Designing a minibinder against a YHS domain-containing protein

This site asks a small binder to suit several kinds of chemistry at once. Exposed leucines and alanines on the target's helices lie close to charged side chains and to loops bearing tyrosine and serine. Covering the nonpolar groups sheds water favorably, but each polar group buried along the way needs a new partner.

The target is a YHS domain-containing protein, or one domain of it: MLALVLPLLGAAGTAGAASLVTTIVTDPLTGIAIGGYDPVSYFTERTPQMGRGDFEYVWAGVPWHFASAANLEVFRRSPEIYAPQYGGHGAMGVARGYLSQGNPRIYTVFKQRLYFFYSPANREAFLLAPDQAALDGEAHWQSLSAQLSAR

The starting binder has 65 residues: MDKEKQREAMKELYKNDPEFKKFIDSSLMSNDDDVDLSDLFEKFLKENKESNPMAAAFYKIFLEQ

Predicted complex (target, then binder):
């Protein structure tokens, strides 16, 4: 079994790649990214769709599930476009400089990027000034993701 | 009552008033509260109408009957 070849992921050559292994929010029981929801379905459907084990792709050191082979293929070609910002951590927490768990059912798509939130009130707060929240999140995420990697 | 008007006022205040932004952000750091943003907005207006000109203006608009 050669599962240890995961570190050979081509994107792993940068500081962002150095935070890769532990930055994605996963189900603590199964290890599946973002509670098993299909990350592409947030952009294509009225509500996010649960992925299936039949359609699995390992990216960023964790398994991702998809509702269809088509969605898997779309994600595989451009994973960073469809993966939630901040590894699926709550966007308003990150904007404020701390980590909180993003809930895959509490989300928004803003300027073609997926954001998760800890609570409905945090989603509403994001929507008060989403450009600024995204800027603040970008400013904090580099440090926060590095902290996650050092654990 | 006027939910749309209140929402636009909250956006204005959040973008332009550091006191309101700090109040909202600190109030939402609690992990366990199911808080209502409208309630936080009204609380801020009531508590700060004497010291904050924007709070005073919005208090008049939304909370004076």
């Amino acid at each position: 079994m050669l599962a240890l070849v995961l570190p050979l992921l081509g994107a792993a050559g940068t500081a962002g790649a150095a935070s890769l292994v532990t930055t994605i929010v996963t189900d603590p029981l199964t290890g599946i990214a973002i509670g098993g929801y299909d990350p592409v379905s947030y952009f294509t459907e009225r509500t996010p769709q649960m992925g299936r084990g039949d359609f699995e792709y390992v990216w960023a050191g964790v398994p991702w599930h998809f509702a269809s082979a088509a969605n898997l293929e779309v994600f595989r070609r451009s994973p960073e476009i469809y993966a939630p910002q901040y590894g699926g951590h709550g966007a308003m927490g990150v904007a404020r400089g701390y980590l909180s768990q993003g809930n895959p059912r509490i989300y928004t798509v803003f300027k073609q990027r997926l954001y998760f939130f800890y609570s409905p009130a945090n989603r509403e707060a994001f929507l008060l000034a989403p450009d600024q929240a995204a800027l603040d999140g970008e400013a904090h995420w580099q440090s926060l993701s590095a902290q996650l990697s050092a654990r | 009552m006027d939910k749309e008007k209140q929402r636009e006022a909250m956006k204005e205040l959040y973008k332009n008033d550091p006191e309101f932004k700090k109040f909202i952000d600190s109030s939402l750091m609690s992990n366990d509260d199911d808080v209502d943003l409208s309630d936080l907005f009204e609380k801020f207006l009531k508590e700060n109408k004497e010291s904050n000109p924007m709070a005073a203006a919005f208090y008049k608009i939304f909370l004076e009957q």

All structures and binding outcomes here are computed predictions, and none has been measured.

At the start, the binder's first helix sets K11, Y14 and K15 against target L128 and A129, while R7 forms a salt bridge with target E124. On the second helix, D25 pairs with target R96, L28 lies against target R96, A121 and N122, M29 meets target Y98, and N31 meets target Y118. L37, on the third helix, rests on target E124 and L128. Each design adds mutations to the best design so far and is compared with it.

Y14→F + V35→F comes out far behind the starting binder in the prediction. Binder Y14 lies against target L128 and A129, and V35 only grazes target A121; once they are mutated, the binder has no reliable placement. Either the missing tyrosine hydroxyl or the added bulk in the loop could be responsible.

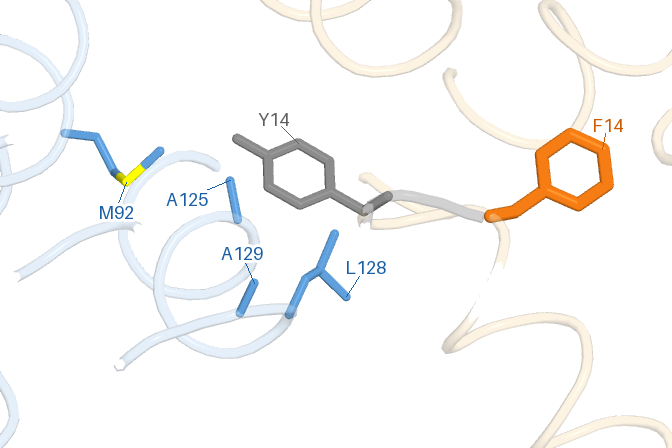
Y14→F laid onto the earlier design's pose near target M92, A125, L128 and A129, with the old side chain gray, the new one orange and target residues blue. In every panel, a dashed line is a polar contact in that particular model; only those that persist from model to model count as bonds in the text.

R7→F ranks higher and becomes the best design so far. The binder's first helix gives up its salt bridge with target E124, and the new ring settles against target L127 and L128. Covering two leucines probably pays more than keeping an ion pair that must compete with water.

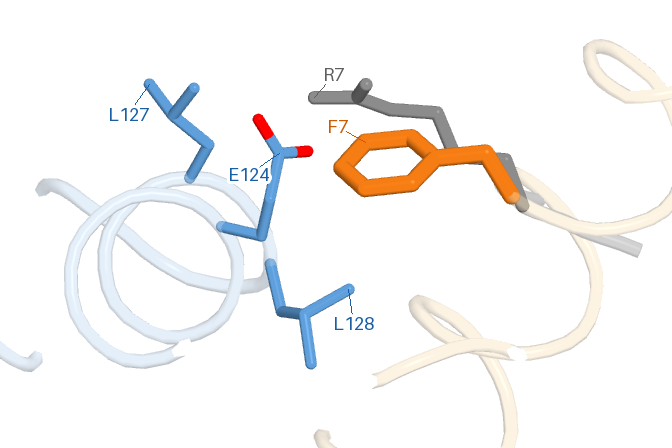
R7→F with target E124, L127 and L128.

The calculation disfavors F7→R + Y59→R. Arginine at binder position 7 recovers the salt bridge with target E124 at the expense of the ring's leucine contacts. Position 59, on the fourth helix, has no lasting contact with the target in either form. The result fits the preceding comparison at position 7, though Y59→R may contribute.

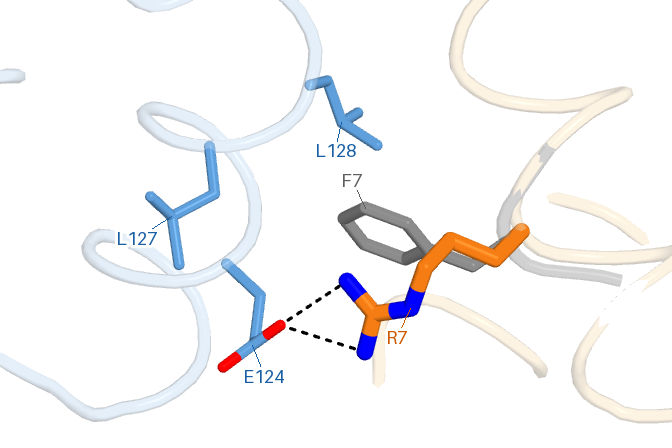
F7→R with target E124, L127 and L128.

F7→M + K11→R comes out behind. Methionine only brushes target L128, where binder F7 covers both L127 and L128, while R11 keeps the lysine's contact with L128. Binder L28 also loses touch with target R96. A slim, flexible chain seems a poor substitute for a broad ring, but the two mutations are not separated.

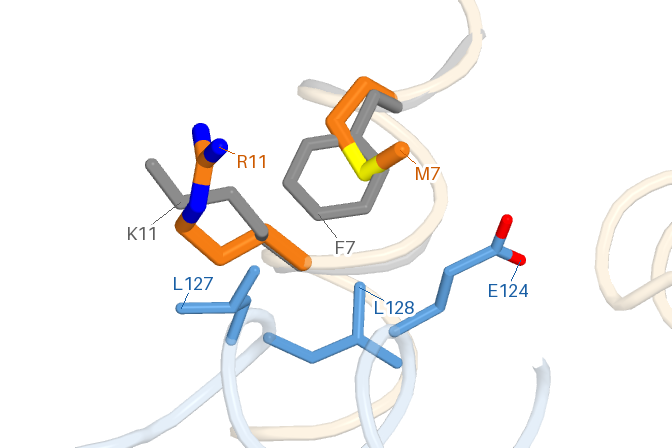
F7→M + K11→R with target E124, L127 and L128.

F7→L + L28→G ranks much lower, and the model cannot place this binder with confidence. Leucine offers less surface than F7 to target L127 and L128. Glycine removes the side chain that meets target R96, A121 and N122, and tends to loosen a helix. Weakening two separate contact points together may be too much.

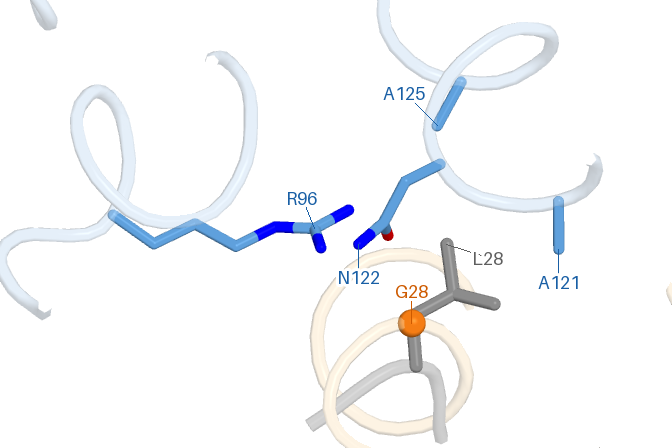
L28→G with target R96, A121, N122 and A125.

L28→I alone leaves the ranking about level and is not kept. The isoleucine still lies against target A121 and N122, and its contact with R96 becomes a backbone hydrogen bond. Meanwhile binder D25 no longer nestles against target R96, and M29 leaves target Y98. The gains and losses appear to cancel.

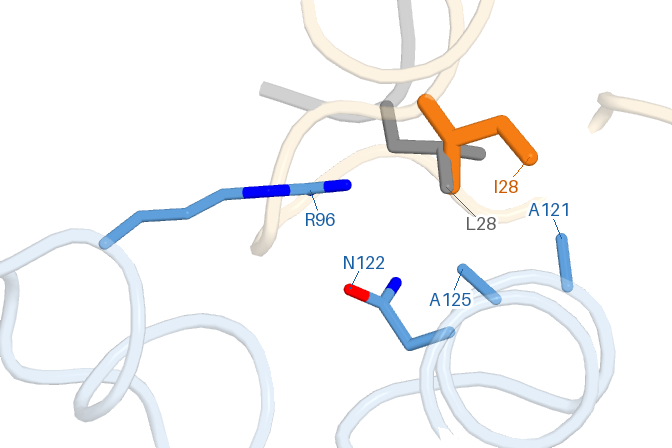
L28→I with target R96, A121, N122 and A125.

M29→E also makes little difference to the prediction, so methionine stays. Both side chains at this second-helix position rest against target Y98. Glutamate's methylene groups can lie along an aromatic ring with its charge left in water, which may explain why it is tolerated.

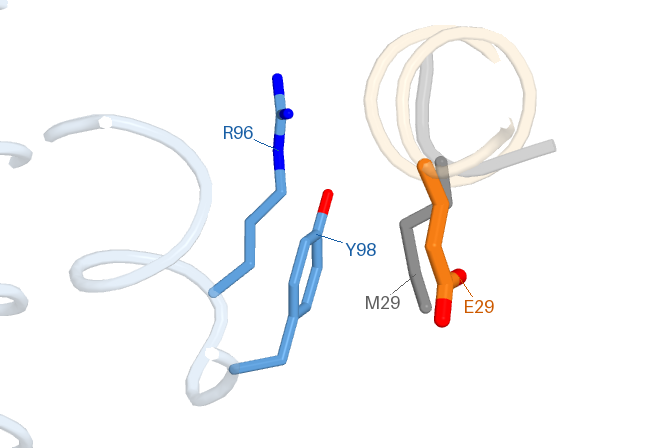
M29→E with target R96 and Y98.

K15→W + L37→N is strongly disfavored, with no dependable binding arrangement predicted. A large indole replaces the binder lysine beside target A129, and a short amide replaces the leucine that covers target E124 and L128. Crowding at the first position and lost nonpolar contact at the second are both plausible causes.

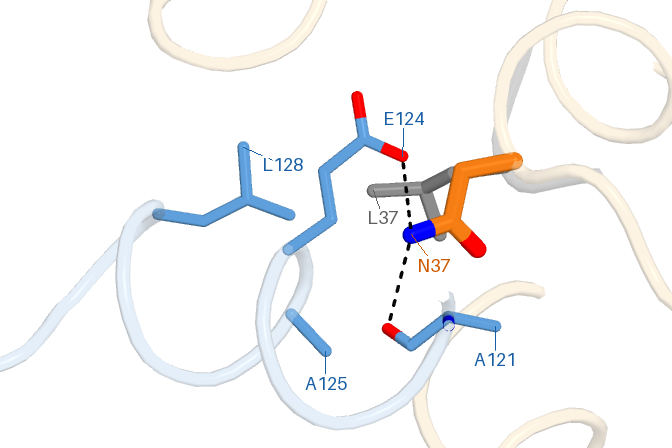
L37→N with target A121, E124, A125 and L128.

Y14→F + L28→V falls far behind in the prediction, and the binder's position becomes uncertain. Valine has less reach than L28 toward target R96, A121 and N122, and phenylalanine removes the hydroxyl from the ring beside target L128 and A129. Both designs carrying Y14→F fare badly, which casts suspicion on it, although neither tests it alone.

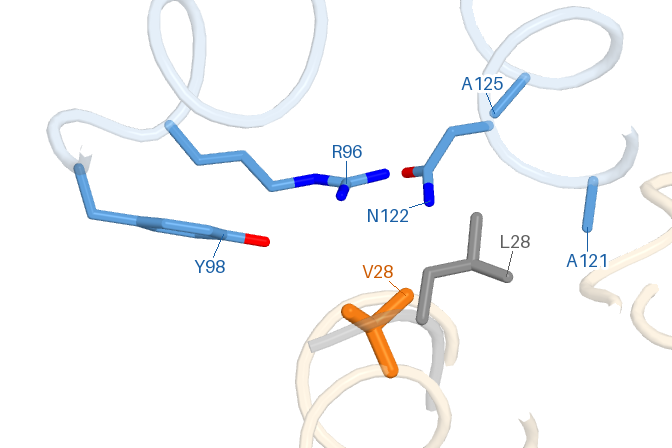
L28→V laid onto the earlier design's pose, with target R96, Y98, A121, N122 and A125.

M10→S + D33→W ranks lower. Binder position 10 skims target L128 before and after. In the loop, D33 only just reaches target Y118, whereas tryptophan lies against target I106 and P120, and binder L28 loses its contact with target R96. The new nonpolar contacts may come with a poorer fit elsewhere, or serine may weaken the first helix.

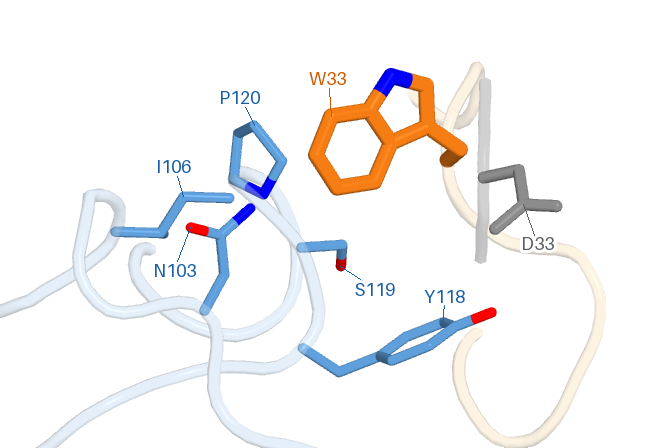
D33→W with target N103, I106, Y118, S119 and P120.

L28→I + D33→G comes out ahead, and both mutations are carried forward. Binder I28 retains only the contact with target A121. G33 trades the aspartate's faint contact with target Y118 for a backbone hydrogen bond to target S119. Binder D32 gains a hydrogen bond to Y118, and L37 now also reaches A121. Glycine's freedom to bend probably lets the loop sit closer. Since L28→I alone changes little, the inference points to D33→G or to the two acting together.

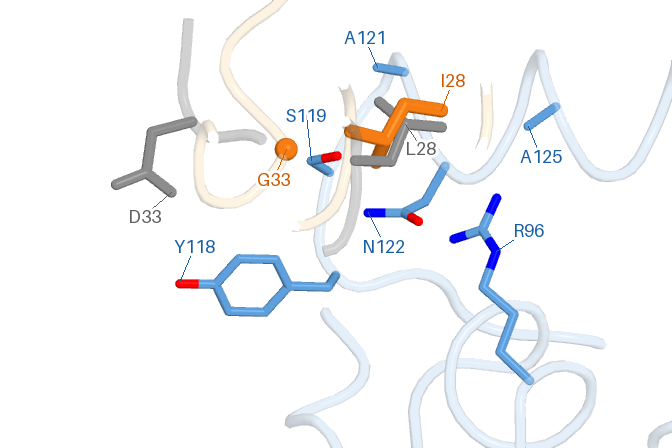
L28→I + D33→G with target R96, Y118, S119, A121, N122 and A125.

The calculation strongly disfavors F7→M + L37→Q and finds no trustworthy placement for it. Binder F7 covers target L127 and L128, and L37 spans target A121, E124 and L128. Exchanging them for a slimmer chain and a polar one probably uncovers L128 from two directions.

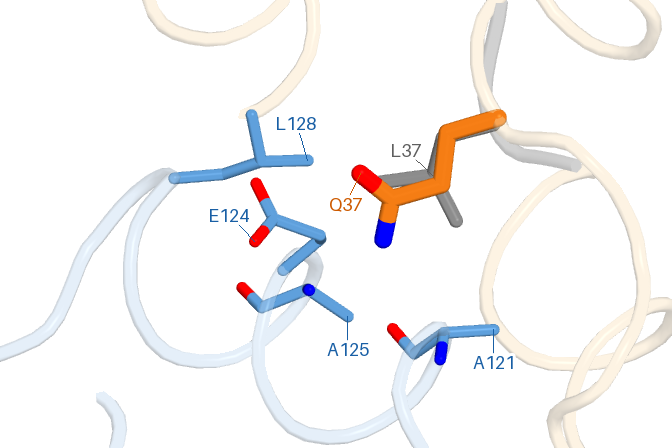
L37→Q laid onto the earlier design's pose, with target A121, E124, A125 and L128.

K15→T ranks about the same as the best design so far and is not adopted. The binder's lysine lies against target A129, while the shorter threonine only brushes L128 and A129. Close contact at this position seems to add little.

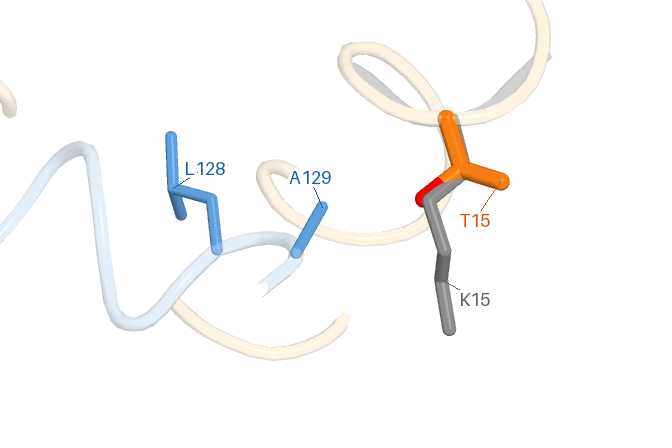
K15→T with target L128 and A129.

D32→E + L37→A comes out far behind, and the predicted complex is unreliable. Glutamate lengthens the binder side chain that hydrogen-bonds to target Y118, and alanine removes most of the one covering target A121, E124 and L128. Every design that replaces L37 ranks much lower, suggesting a need for its nonpolar bulk, though each carries a second mutation.

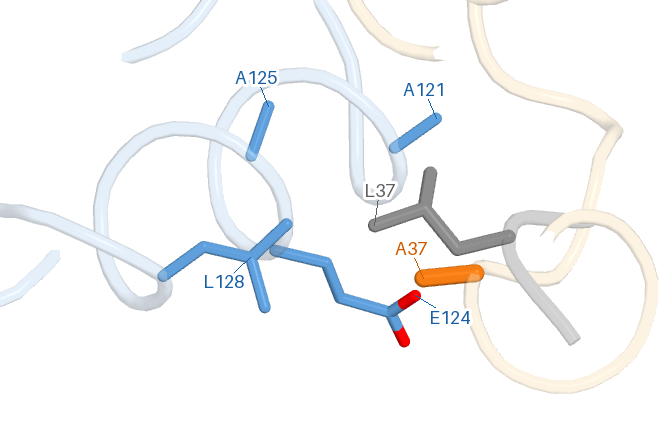
L37→A with target A121, E124, A125 and L128.

D32→W + G33→F ranks much lower. Neither aromatic residue holds a contact with the target. The binder loop loses its hydrogen bonds to target Y118 and S119, and binder L37 comes away from target A121. Two large rings probably keep the loop from adopting its close-fitting shape.

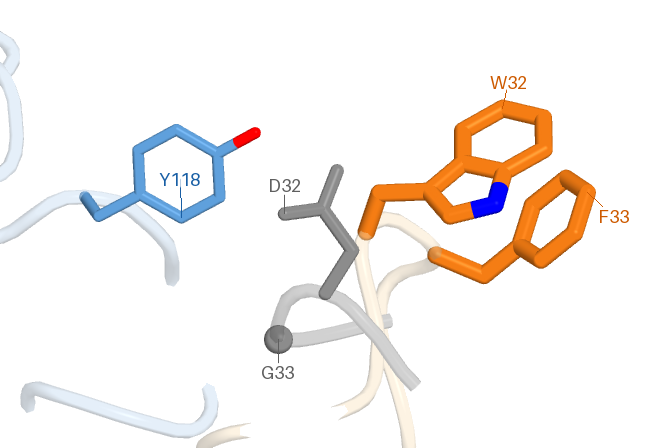
D32→W + G33→F near target Y118, with the old binder laid onto the new pose.

D32→W alone is disfavored, though less severely. Binder D32 both rests against target Y118 and hydrogen-bonds to it, while tryptophan makes only glancing contact. A short acceptor apparently suits this tyrosine better than a large ring does. The milder loss also suggests that G33→F adds harm of its own in the preceding design.

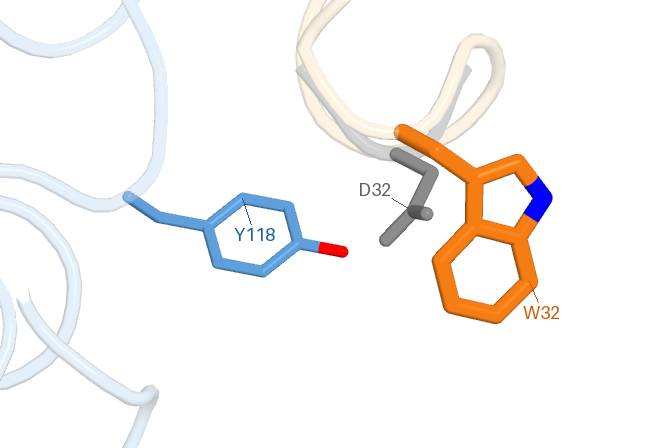
D32→W with target Y118.

D17→V + M29→E is favored by the calculation and becomes the best design so far. Binder position 17, in a loop, makes no sustained contact with the target before or after, and E29 lies against target Y98 as methionine does. The contacts do not explain the gain. M29→E alone is neutral in an earlier design, so D17→V, the pairing or the altered background could matter.

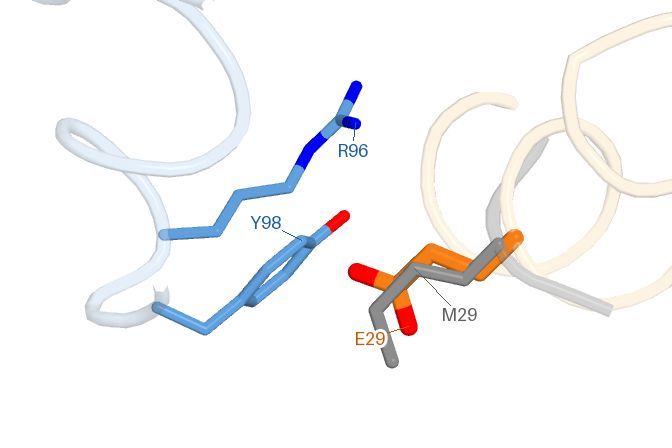
M29→E with target R96 and Y98.

E29→Q + D32→Y comes out far behind. Glutamine does not hold the binder's contact with target Y98, and tyrosine at position 32 loses the hydrogen bond to target Y118, scarcely reaching it. The latter resembles D32→W and again suggests that a ring fits poorly here, but the loss cannot be divided between the mutations.

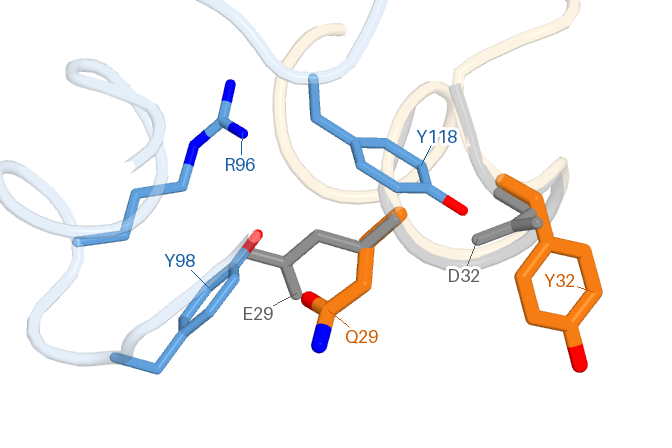
E29→Q + D32→Y with target R96, Y98 and Y118.

The best design overall carries R7→F + D17→V + L28→I + M29→E + D33→G. It ranks far higher than the starting binder, and its interface is predicted with confidence.

Its sequence is: MDKEKQFEAMKELYKNVPEFKKFIDSSIESNDGDVDLSDLFEKFLKENKESNPMAAAFYKIFLEQ

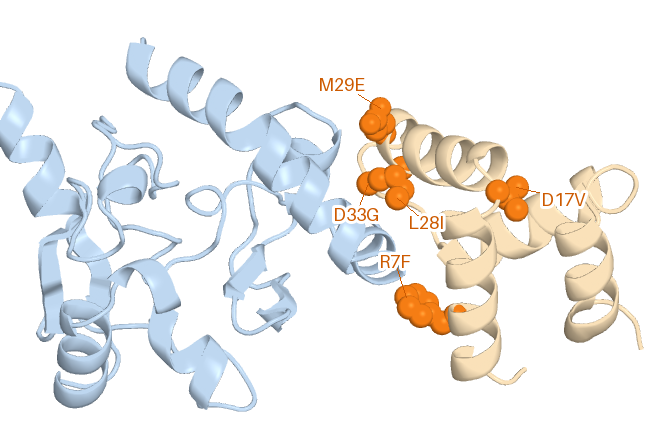
The whole final complex, with the target pale blue, the binder pale orange and the side chains that differ from the start as orange spheres.

Against this target, the predictions favor nonpolar cover for the helical surface from A121 to A129. Phenylalanine at binder position 7, lying on target L127 and L128, is preferred to an arginine paired with target E124. Binder L37 spans target A121, E124 and L128, with K11 and Y14 completing the cover of L128. Position 28 accepts leucine or isoleucine against target A121, and position 15 tolerates lysine or threonine.

Beside that surface, the predictions favor a compact loop, with aspartate at binder position 32 to hydrogen-bond to target Y118 and glycine at 33 to bring the backbone to target S119. Binder D25 keeps its salt bridge with target R96, although it is never varied, and either methionine or glutamate at 29 can lie against target Y98.

The calculation disfavors designs with aromatic residues at binder positions 32 or 33, small or polar residues at 37, glycine or valine at 28, methionine or leucine at 7, or phenylalanine at 14. Apart from tryptophan at 32, these warnings rest on paired mutations and are less certain for any one position.